# Replacements in a minibinder against a TusA family sulfurtransferase

The target is a TusA family sulfurtransferase from Gammaproteobacteria.

Target sequence: MGLFTKKTTNKVSSDSDNDSTIALDNGNVINITRTIDCLGFSCPRPQLMAKGAMNDAKSGDIIKIVIDNPTSMESLASMQSELNSMHLGTVFSDQSWKVLLQKN

Starting binder sequence: SRERARRLLRMLRRAYRGFLAYYRLWLRNKDRGAEEEKEQLHQGYVLARWLLRQIVRAAPDSEEAREARRIFEDIERKYRYVVQ

Computed backbone of the complex, before any changes:
């Protein structure tokens, strides 16, 4: 099924490591294990991508999900129990949200 | 902080302008379904709700928070009409 919104964003996420930390709004700096690019997508694709990343994650891993859809952003932030994770925070910058989930 | 609240309020004002533009378009086209407009209004409502929460957390008793509440009340009233 090739019905993707064409955003030629590079899917090479965790091994690209061009930004391995992020500052939360409270000033805490956290180390990111993997970044998932969800720009341009709407429900349910970001949720499915987040589930896949969390299934692959180890306890303590911090996943940063980059998203520009408000409904999906709020859904991801509220899915922490469903994803066996903790929502560490959500940062808005560069016209997108970064939703930060830590695997339990 | 007050500086973060001011920055967030500027974002909310932009979102409000966009919401109102889609609301006017929805009013014109609602007899034909206007489902794309309705979806954009939903996204704008969710964005505005999130921004209000952040503004209130950043500066709870500020003029910025009071203006954000006024903006969101108008968005909520209009959106309630759209979804009834």
């Amino acid at each position: 099924m090739g019905l993707f919104t064409k955003k030629t964003t590079n899917k090479v996420s965790s091994d690209s490591d061009n930004d391995s930390t992020i500052a939360l709004d409270n000033g805490n700096v956290i180390n990111i294990t993997r970044t998932i690019d969800c720009l341009g997508f709407s429900c349910p694709r970001p949720q499915l991508m987040a589930k896949g990343a969390m299934n692959d994650a180890k306890s303590g891993d911090i996943i940063k999900i980059v998203i520009d859809n408000p409904t999906s952003m709020e859904s991801l932030a509220s899915m922490q129990s469903e994803l066996n994770s903790m929502h560490l925070g959500t940062v808005f910058s560069d016209q997108s949200w970064k939703v930060l989930l830590q695997k339990n | 902080s007050r500086e973060r609240a001011r920055r967030l309020l500027r974002m909310l004002r932009r979102a409000y302008r966009g919401f109102l533009a889609y609301y006017r378009l929805w009013l014109r086209n609602k007899d034909r379904g206007a489902e794309e407009e309705k979806e954009q209004l939903h996204q704008g409502y969710v964005l505005a709700r999130w921004l209000l929460r952040q503004i209130v957390r950043a500066a709870p008793d500020s003029e910025e928070a009071r203006e954000a509440r006024r903006i969101f009340e108008d968005i909520e009233r209009k959106y309630r009409y759209v979804v009834q």

Every structure and binding effect described here is a computational prediction, not a measurement.

## 1. Position 46

The starting binder is the first reference, and the candidate changes V to E at position 46, in helix 2, where the valine rests against the target's P70 and E74. The model expects binding to fall sharply.

No reliable bound arrangement emerges. The likely cause is that a carboxylate both spoils a nonpolar contact with the target's proline and repels its E74.

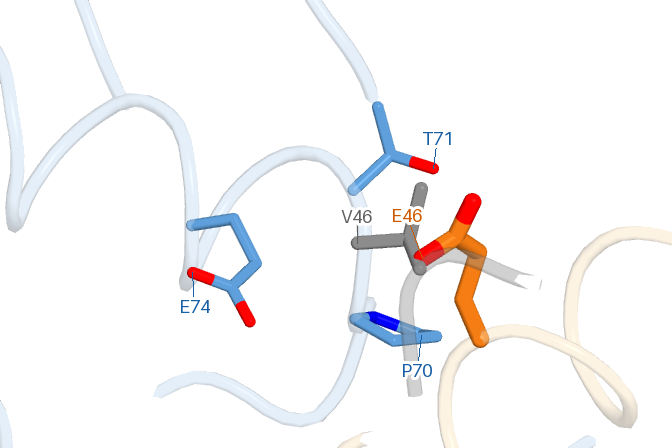
V to E at binder position 46 near the target's P70, T71 and E74, with the old side chain gray, the new one orange and target residues blue. Throughout, dashed lines are the polar contacts of just the one model drawn; the text counts only contacts that most of the models share.

## 2. Positions 4, 43, 47 and 49

The replacements are R to E at position 4, in helix 1, and Q to N at 43, L to V at 47 and R to Q at 49, in helix 2. The binder's R4 and R49 form salt bridges with the target's D25 and E74, respectively. Its Q43 hydrogen-bonds to the target's T71, and its L47 lies against P70 and W97. This candidate is predicted to be a far weaker hit than the reference.

The model cannot place it with confidence. Removing two favorable charge pairs and shortening a hydrophobic side chain could each contribute, but their effects cannot be separated.

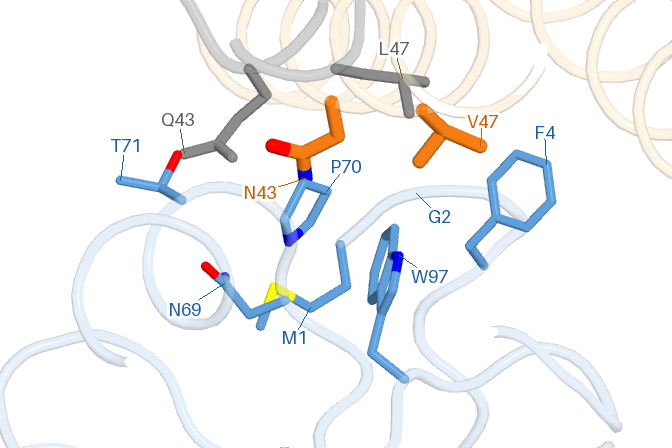
L to V at binder position 47 and Q to N at 43, with target residues including P70, T71 and W97.

## 3. Position 42

The candidate changes H to K at position 42, where the helix 2 histidine only grazes the target's T71. In predicted binding, the variant is improved, and it becomes the reference.

The lysine settles against that threonine, as do the binder's Q43 and V46. Its flexible carbon chain may fit this edge of the interface better than a rigid ring while leaving its charge in water.

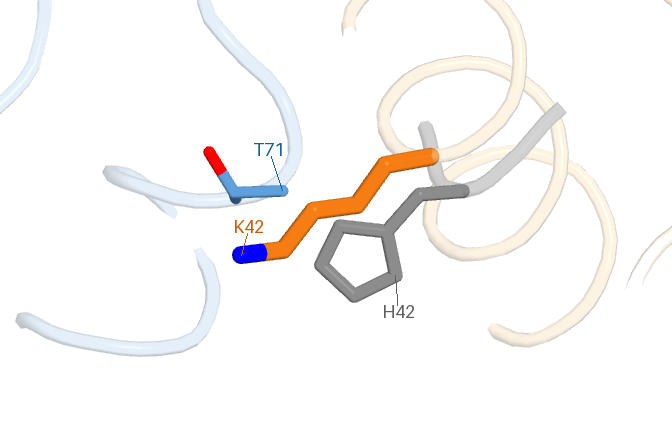
H to K at binder position 42, beside the target's T71.

## 4. Positions 40, 42, 43 and 44

Helix 2 takes Q to H at position 40, K to L at 42, Q to H at 43 and G to R at 44. The old residues at 40 and 44 have no lasting target contact. The binder's K42 and Q43 both touch the target's T71, and Q43 also hydrogen-bonds to it and meets P70. Binding is expected to drop steeply.

The binder shifts. Its L42 still touches the target's T71, but H43 keeps only P70, while H40 and R44 make no steady contact. The binder's W50 gains the target's T90, V46 loses T71, and L47 loses P70. The missing hydrogen bonds are a plausible cause, although no replacement is isolated.

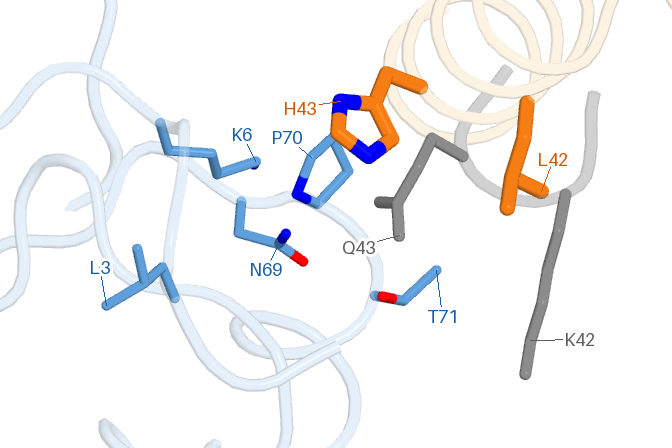
Q to H at binder position 43 and K to L at 42, with target residues including N69, P70 and T71.

## 5. Position 4

Here R becomes A at position 4, where the arginine pairs with D25 in a target loop. The model rates the candidate as a hit comparable to the reference, which stays in place.

Alanine makes no stable contact, and the binder moves on the target. The salt bridge appears dispensable, perhaps because water competes well for both charges.

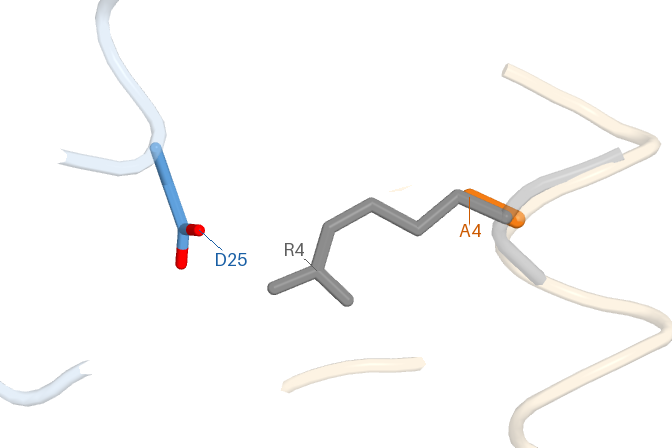
R to A at binder position 4, near the target's D25.

## 6. Position 23

The candidate changes Y to F at position 23, a helix 1 site with no persistent target contact. Predicted binding is essentially unchanged, and the reference is kept.

Phenylalanine does not engage the target either. The replacement removes only a hydroxyl group, which seems to matter little here.

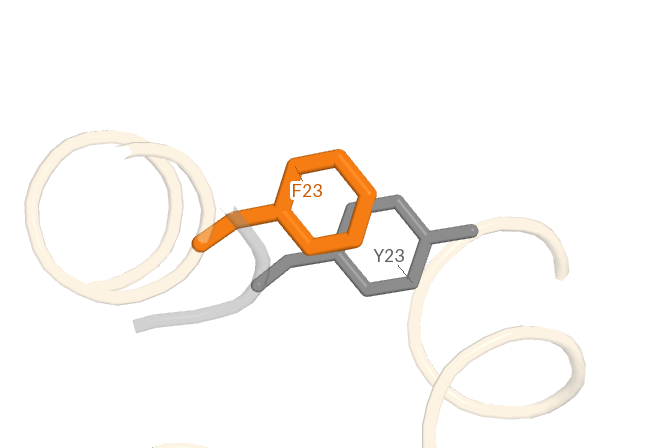
Y to F at binder position 23, with no target residue near enough to be drawn.

## 7. Positions 21, 51 and 57

The replacements are A to R at position 21, in helix 1, and L to A at 51 and R to Q at 57, in helix 2. None of the old residues holds a contact with the target. The model expects binding to rise, and all three are carried into the new reference.

The binder's R21 hydrogen-bonds to the backbone of the target's G2, while A51 and Q57 remain unengaged. The binder's Y22 now also meets G2, and its R4 packs against D25, but its residues 42, 43 and 46 lose their packing on the target's T71. Arginine's long reach to the target's N-terminus may help, though the gain belongs to the set.

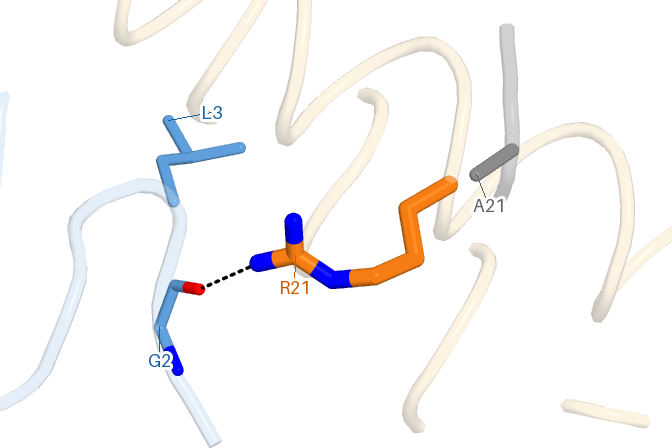
A to R at binder position 21, near the target's G2 and L3.

## 8. Position 47

This candidate changes L to N at position 47, where the leucine nestles among the target's F4, P70 and W97. It is computed to be a much weaker hit than the reference.

No dependable complex is found. Asparagine is close to leucine in size, so the likely problem is polarity: its amide would give up water to sit among nonpolar rings with few hydrogen-bond partners.

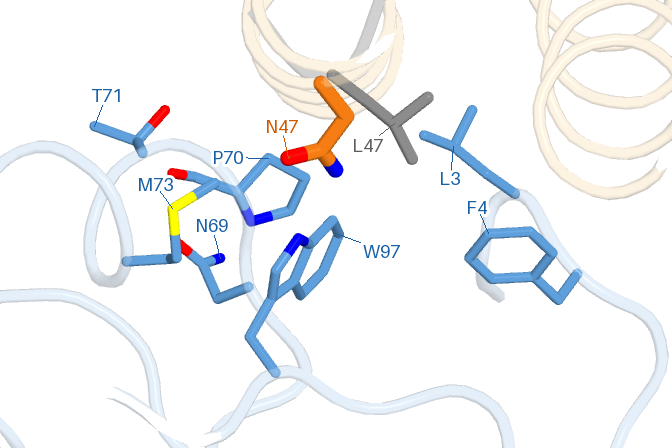
L to N at binder position 47, overlaid on the reference pose, with target residues including F4, P70 and W97.

## 9. Positions 43, 54, 75 and 83

Helix 2 takes Q to N at position 43 and Q to N at 54, and helix 3 takes I to V at 75 and V to Q at 83. Only the binder's Q43 has steady contacts, touching the target's P70 and hydrogen-bonding to both the side chain and backbone of T71. Modelled binding is improved, so this variant becomes the reference.

The binder's N43 keeps the P70 contact and the side-chain hydrogen bond, and the other three stay unengaged. Its R49 loses the salt bridge to the target's E74. These contacts do not explain the gain. Asparagine at 43 also appeared in candidate 2, so that loss probably depended on the accompanying replacements.

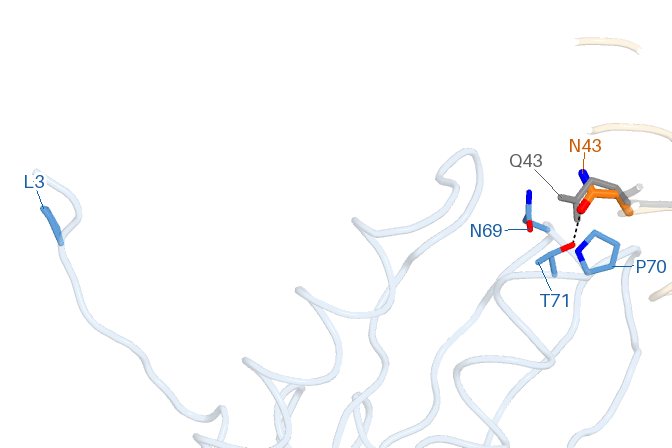
Q to N at binder position 43, with target residues including N69, P70 and T71.

## 10. Positions 4, 11 and 42

The replacements are R to K at position 4, M to L at 11 and K to N at 42. The binder's R4 pairs with the target's D25, its M11 in helix 1 lies on F92, and its K42 now only brushes T71. The model expects binding to fall, so the reference stands.

The binder's K4 keeps the salt bridge, L11 touches the target's F4 as well as F92, and N42 hydrogen-bonds to T71. Nothing here accounts for the decline, a reminder that added contacts need not mean a better design.

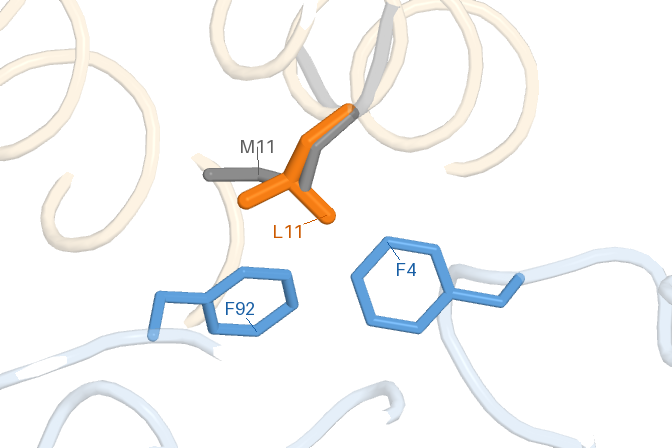
M to L at binder position 11 near the target's F4 and F92, with the old binder overlaid on the new pose.

## 11. Position 4

The candidate changes R to H at position 4, where the arginine packs against the target's D25 and forms a salt bridge with it. Its predicted binding is comparable to that of the reference, which is retained.

Histidine keeps the packing and offers a hydrogen bond instead. Together with the alanine result, this suggests that the position needs no positive charge.

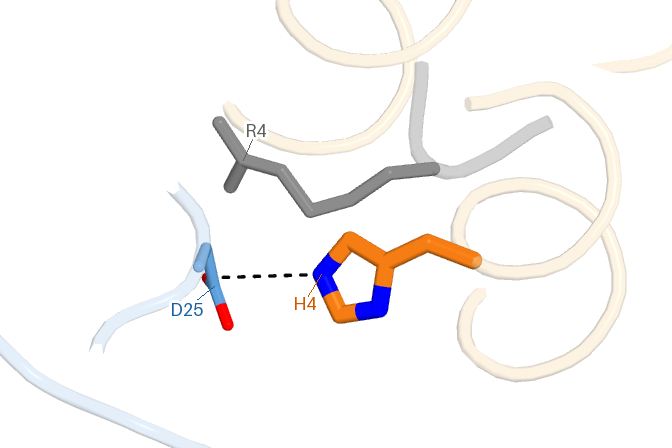
R to H at binder position 4, beside the target's D25.

## 12. Positions 4, 14, 43 and 50

The replacements are R to K at position 4, R to Q at 14, N to F at 43 and W to F at 50. In helix 1, R4 pairs with the target's D25 and R14 skims Q95. In helix 2, N43 engages the target's P70 and T71, and W50 spans M73, F92 and W97. Predicted binding is severely impaired.

The model finds no convincing placement. Phenylalanine cannot supply the side-chain hydrogen bond at 43 and offers less surface than tryptophan at 50. Either could matter, but neither is tested alone.

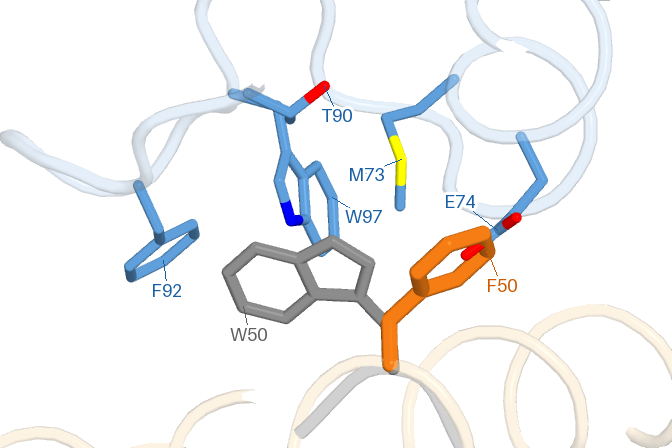
W to F at binder position 50, overlaid on the reference pose, with target residues including M73, F92 and W97.

## 13. Positions 11, 42 and 53

The candidate changes M to L at position 11, K to R at 42 and R to E at 53. The binder's M11 touches the target's F92, K42 grazes T71, and R53, in helix 2, forms a salt bridge with E74. Binding is expected to fall a long way.

The binder's L11 and R42 keep the old contacts, but E53 disengages, and R49 resumes pairing with the target's E74. Charge reversal beside that glutamate is the most plausible cause, though leucine at 11 was also present in candidate 10 and may contribute.

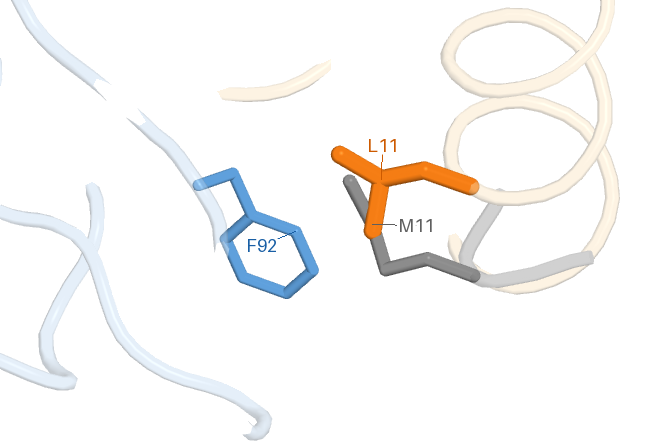
M to L at binder position 11, beside the target's F92.

## 14. Positions 8, 14 and 47

The replacements are L to F at position 8, R to K at 14 and L to I at 47. The binder's L8, in helix 1, sits on the target's F92, R14 brushes Q95, and L47 meets P70 and W97. The prediction is for a far weaker hit than the reference.

The binder's F8 leaves F92 and only grazes the target's D25, while K14 has no steady partner. Its I47 keeps both contacts, and R49 again pairs with the target's E74. A ring may be too bulky at 8, or isoleucine's branching may fit poorly at 47.

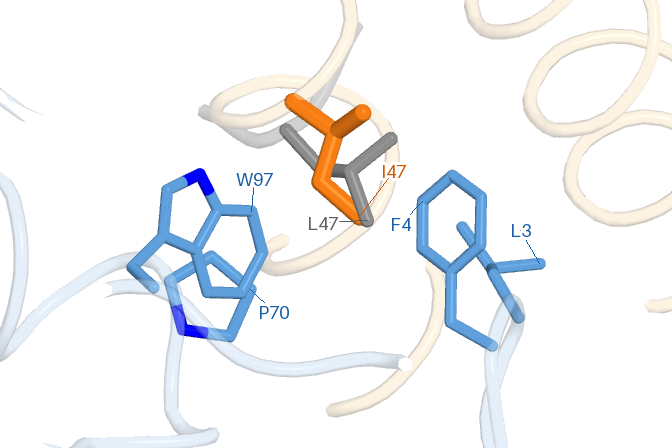
L to I at binder position 47, with target residues including P70 and W97.

## 15. Positions 47, 50 and 53

Helix 2 takes L to M at position 47, W to F at 50 and R to K at 53. The old residues contact, in order, the target's P70 and W97, its M73, F92 and W97, and its E74. Computed binding is greatly impaired.

The bound arrangement becomes uncertain. Each replacement preserves the general chemistry, so the loss suggests that shape and reach matter at one or more of these sites.

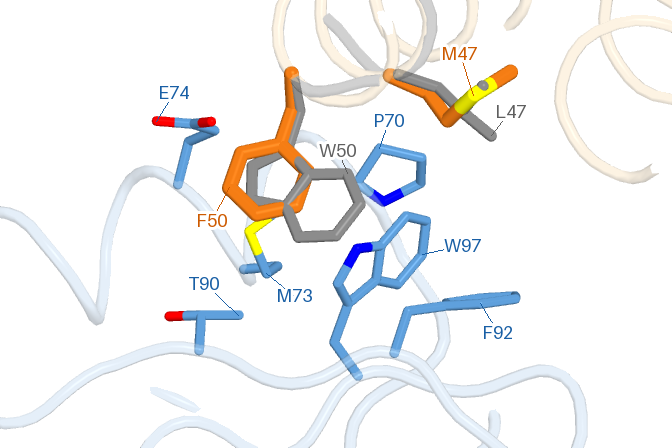
W to F at binder position 50 and L to M at 47, overlaid on the reference pose, with target residues including P70, M73, F92 and W97.

## 16. Positions 14, 46 and 47

The candidate changes R to K at position 14, V to A at 46 and L to M at 47. The binder's R14 skims the target's Q95, V46 touches P70 and E74, and L47 touches P70 and W97. The model expects a large fall in binding.

The binder adopts a different pose. Its K14 grazes the target's F92 and S93, A46 keeps only P70, and M47 trades P70 for F92 while retaining W97. Valine and leucine may together fix the helix against the proline, a job the smaller and more flexible replacements could do less well.

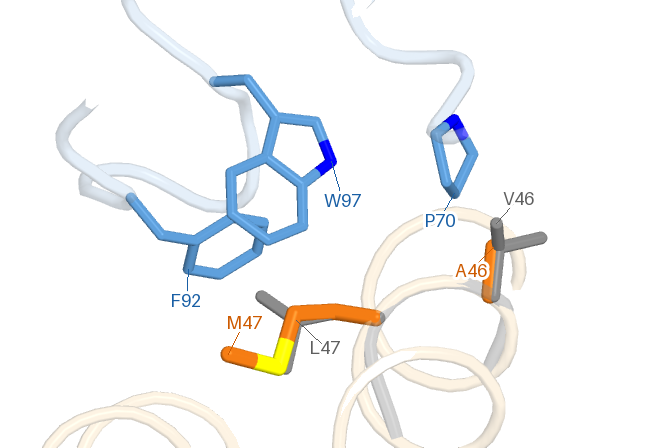
L to M at binder position 47 and V to A at 46 near the target's P70, F92 and W97, with the old binder overlaid on the new pose.

## 17. Positions 8, 42 and 54

The replacements are L to Y at position 8, K to W at 42 and N to D at 54. The binder's L8 lies on the target's F92, K42 brushes T71, and N54 has no lasting contact. This candidate is predicted to be a much weaker hit than the reference.

No trustworthy complex results. Crowding by the two new rings is a possible cause, consistent with the phenylalanine at 8 in candidate 14, but the added negative charge cannot be excluded.

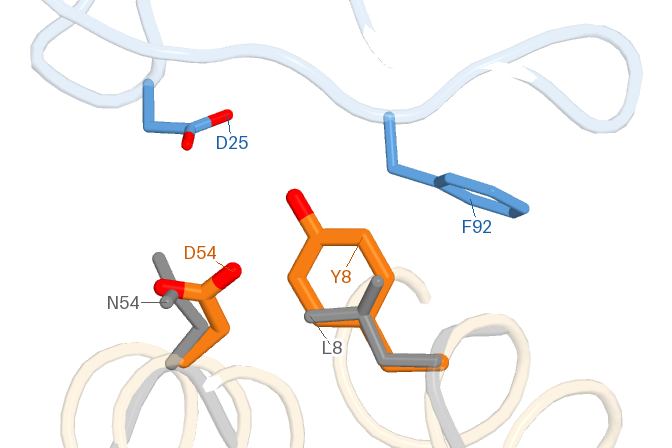
L to Y at binder position 8 and N to D at 54, overlaid on the reference pose, with the target's D25 and F92.

## The best design

Candidate 9 is the best overall, with a confidently modelled interface and predicted binding far better than the starting binder's. It carries R21, K42, N43, A51, N54, Q57, V75 and Q83.

Final binder sequence: SRERARRLLRMLRRAYRGFLRYYRLWLRNKDRGAEEEKEQLKNGYVLARWALRNIVQAAPDSEEAREARRIFEDVERKYRYVQQ

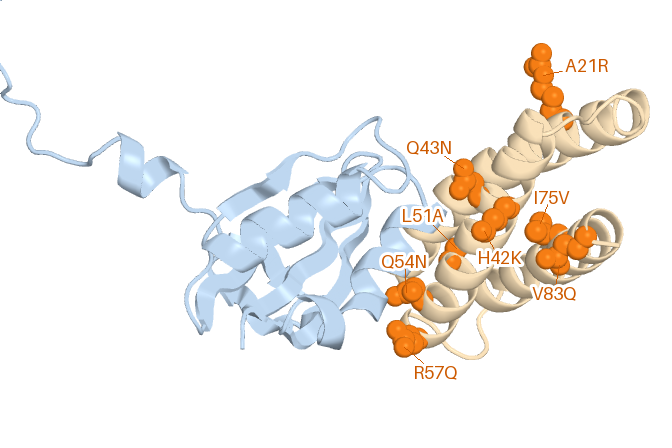
The final complex, with the target pale blue, the binder pale orange and side chains that differ from the start shown as orange spheres.

## What this target wants

The predictions favor a closely fitted hydrophobic center: binder V46 and L47 against the target's P70, L47 and W50 against its W97, and W50 also covering its M73 and F92. The binder's L8 and M11 add nonpolar contact with F92. The evidence is firmest at 46 and 47, where a single charged or polar replacement causes a large predicted loss.

Around that center, they favor an amide at binder position 43 to hydrogen-bond with the target's T71, lysine at 42, and arginine at 53 to pair with the target's E74. Position 4 tolerates alanine or histidine, and the salt bridge from R49 appears optional.

They weigh against acidic side chains facing the target's E74 and polar ones at binder position 47. Aromatic rings at 8, phenylalanine at 50 and even similar hydrophobic residues at 47 also look risky, although these are seen only in combination with other replacements.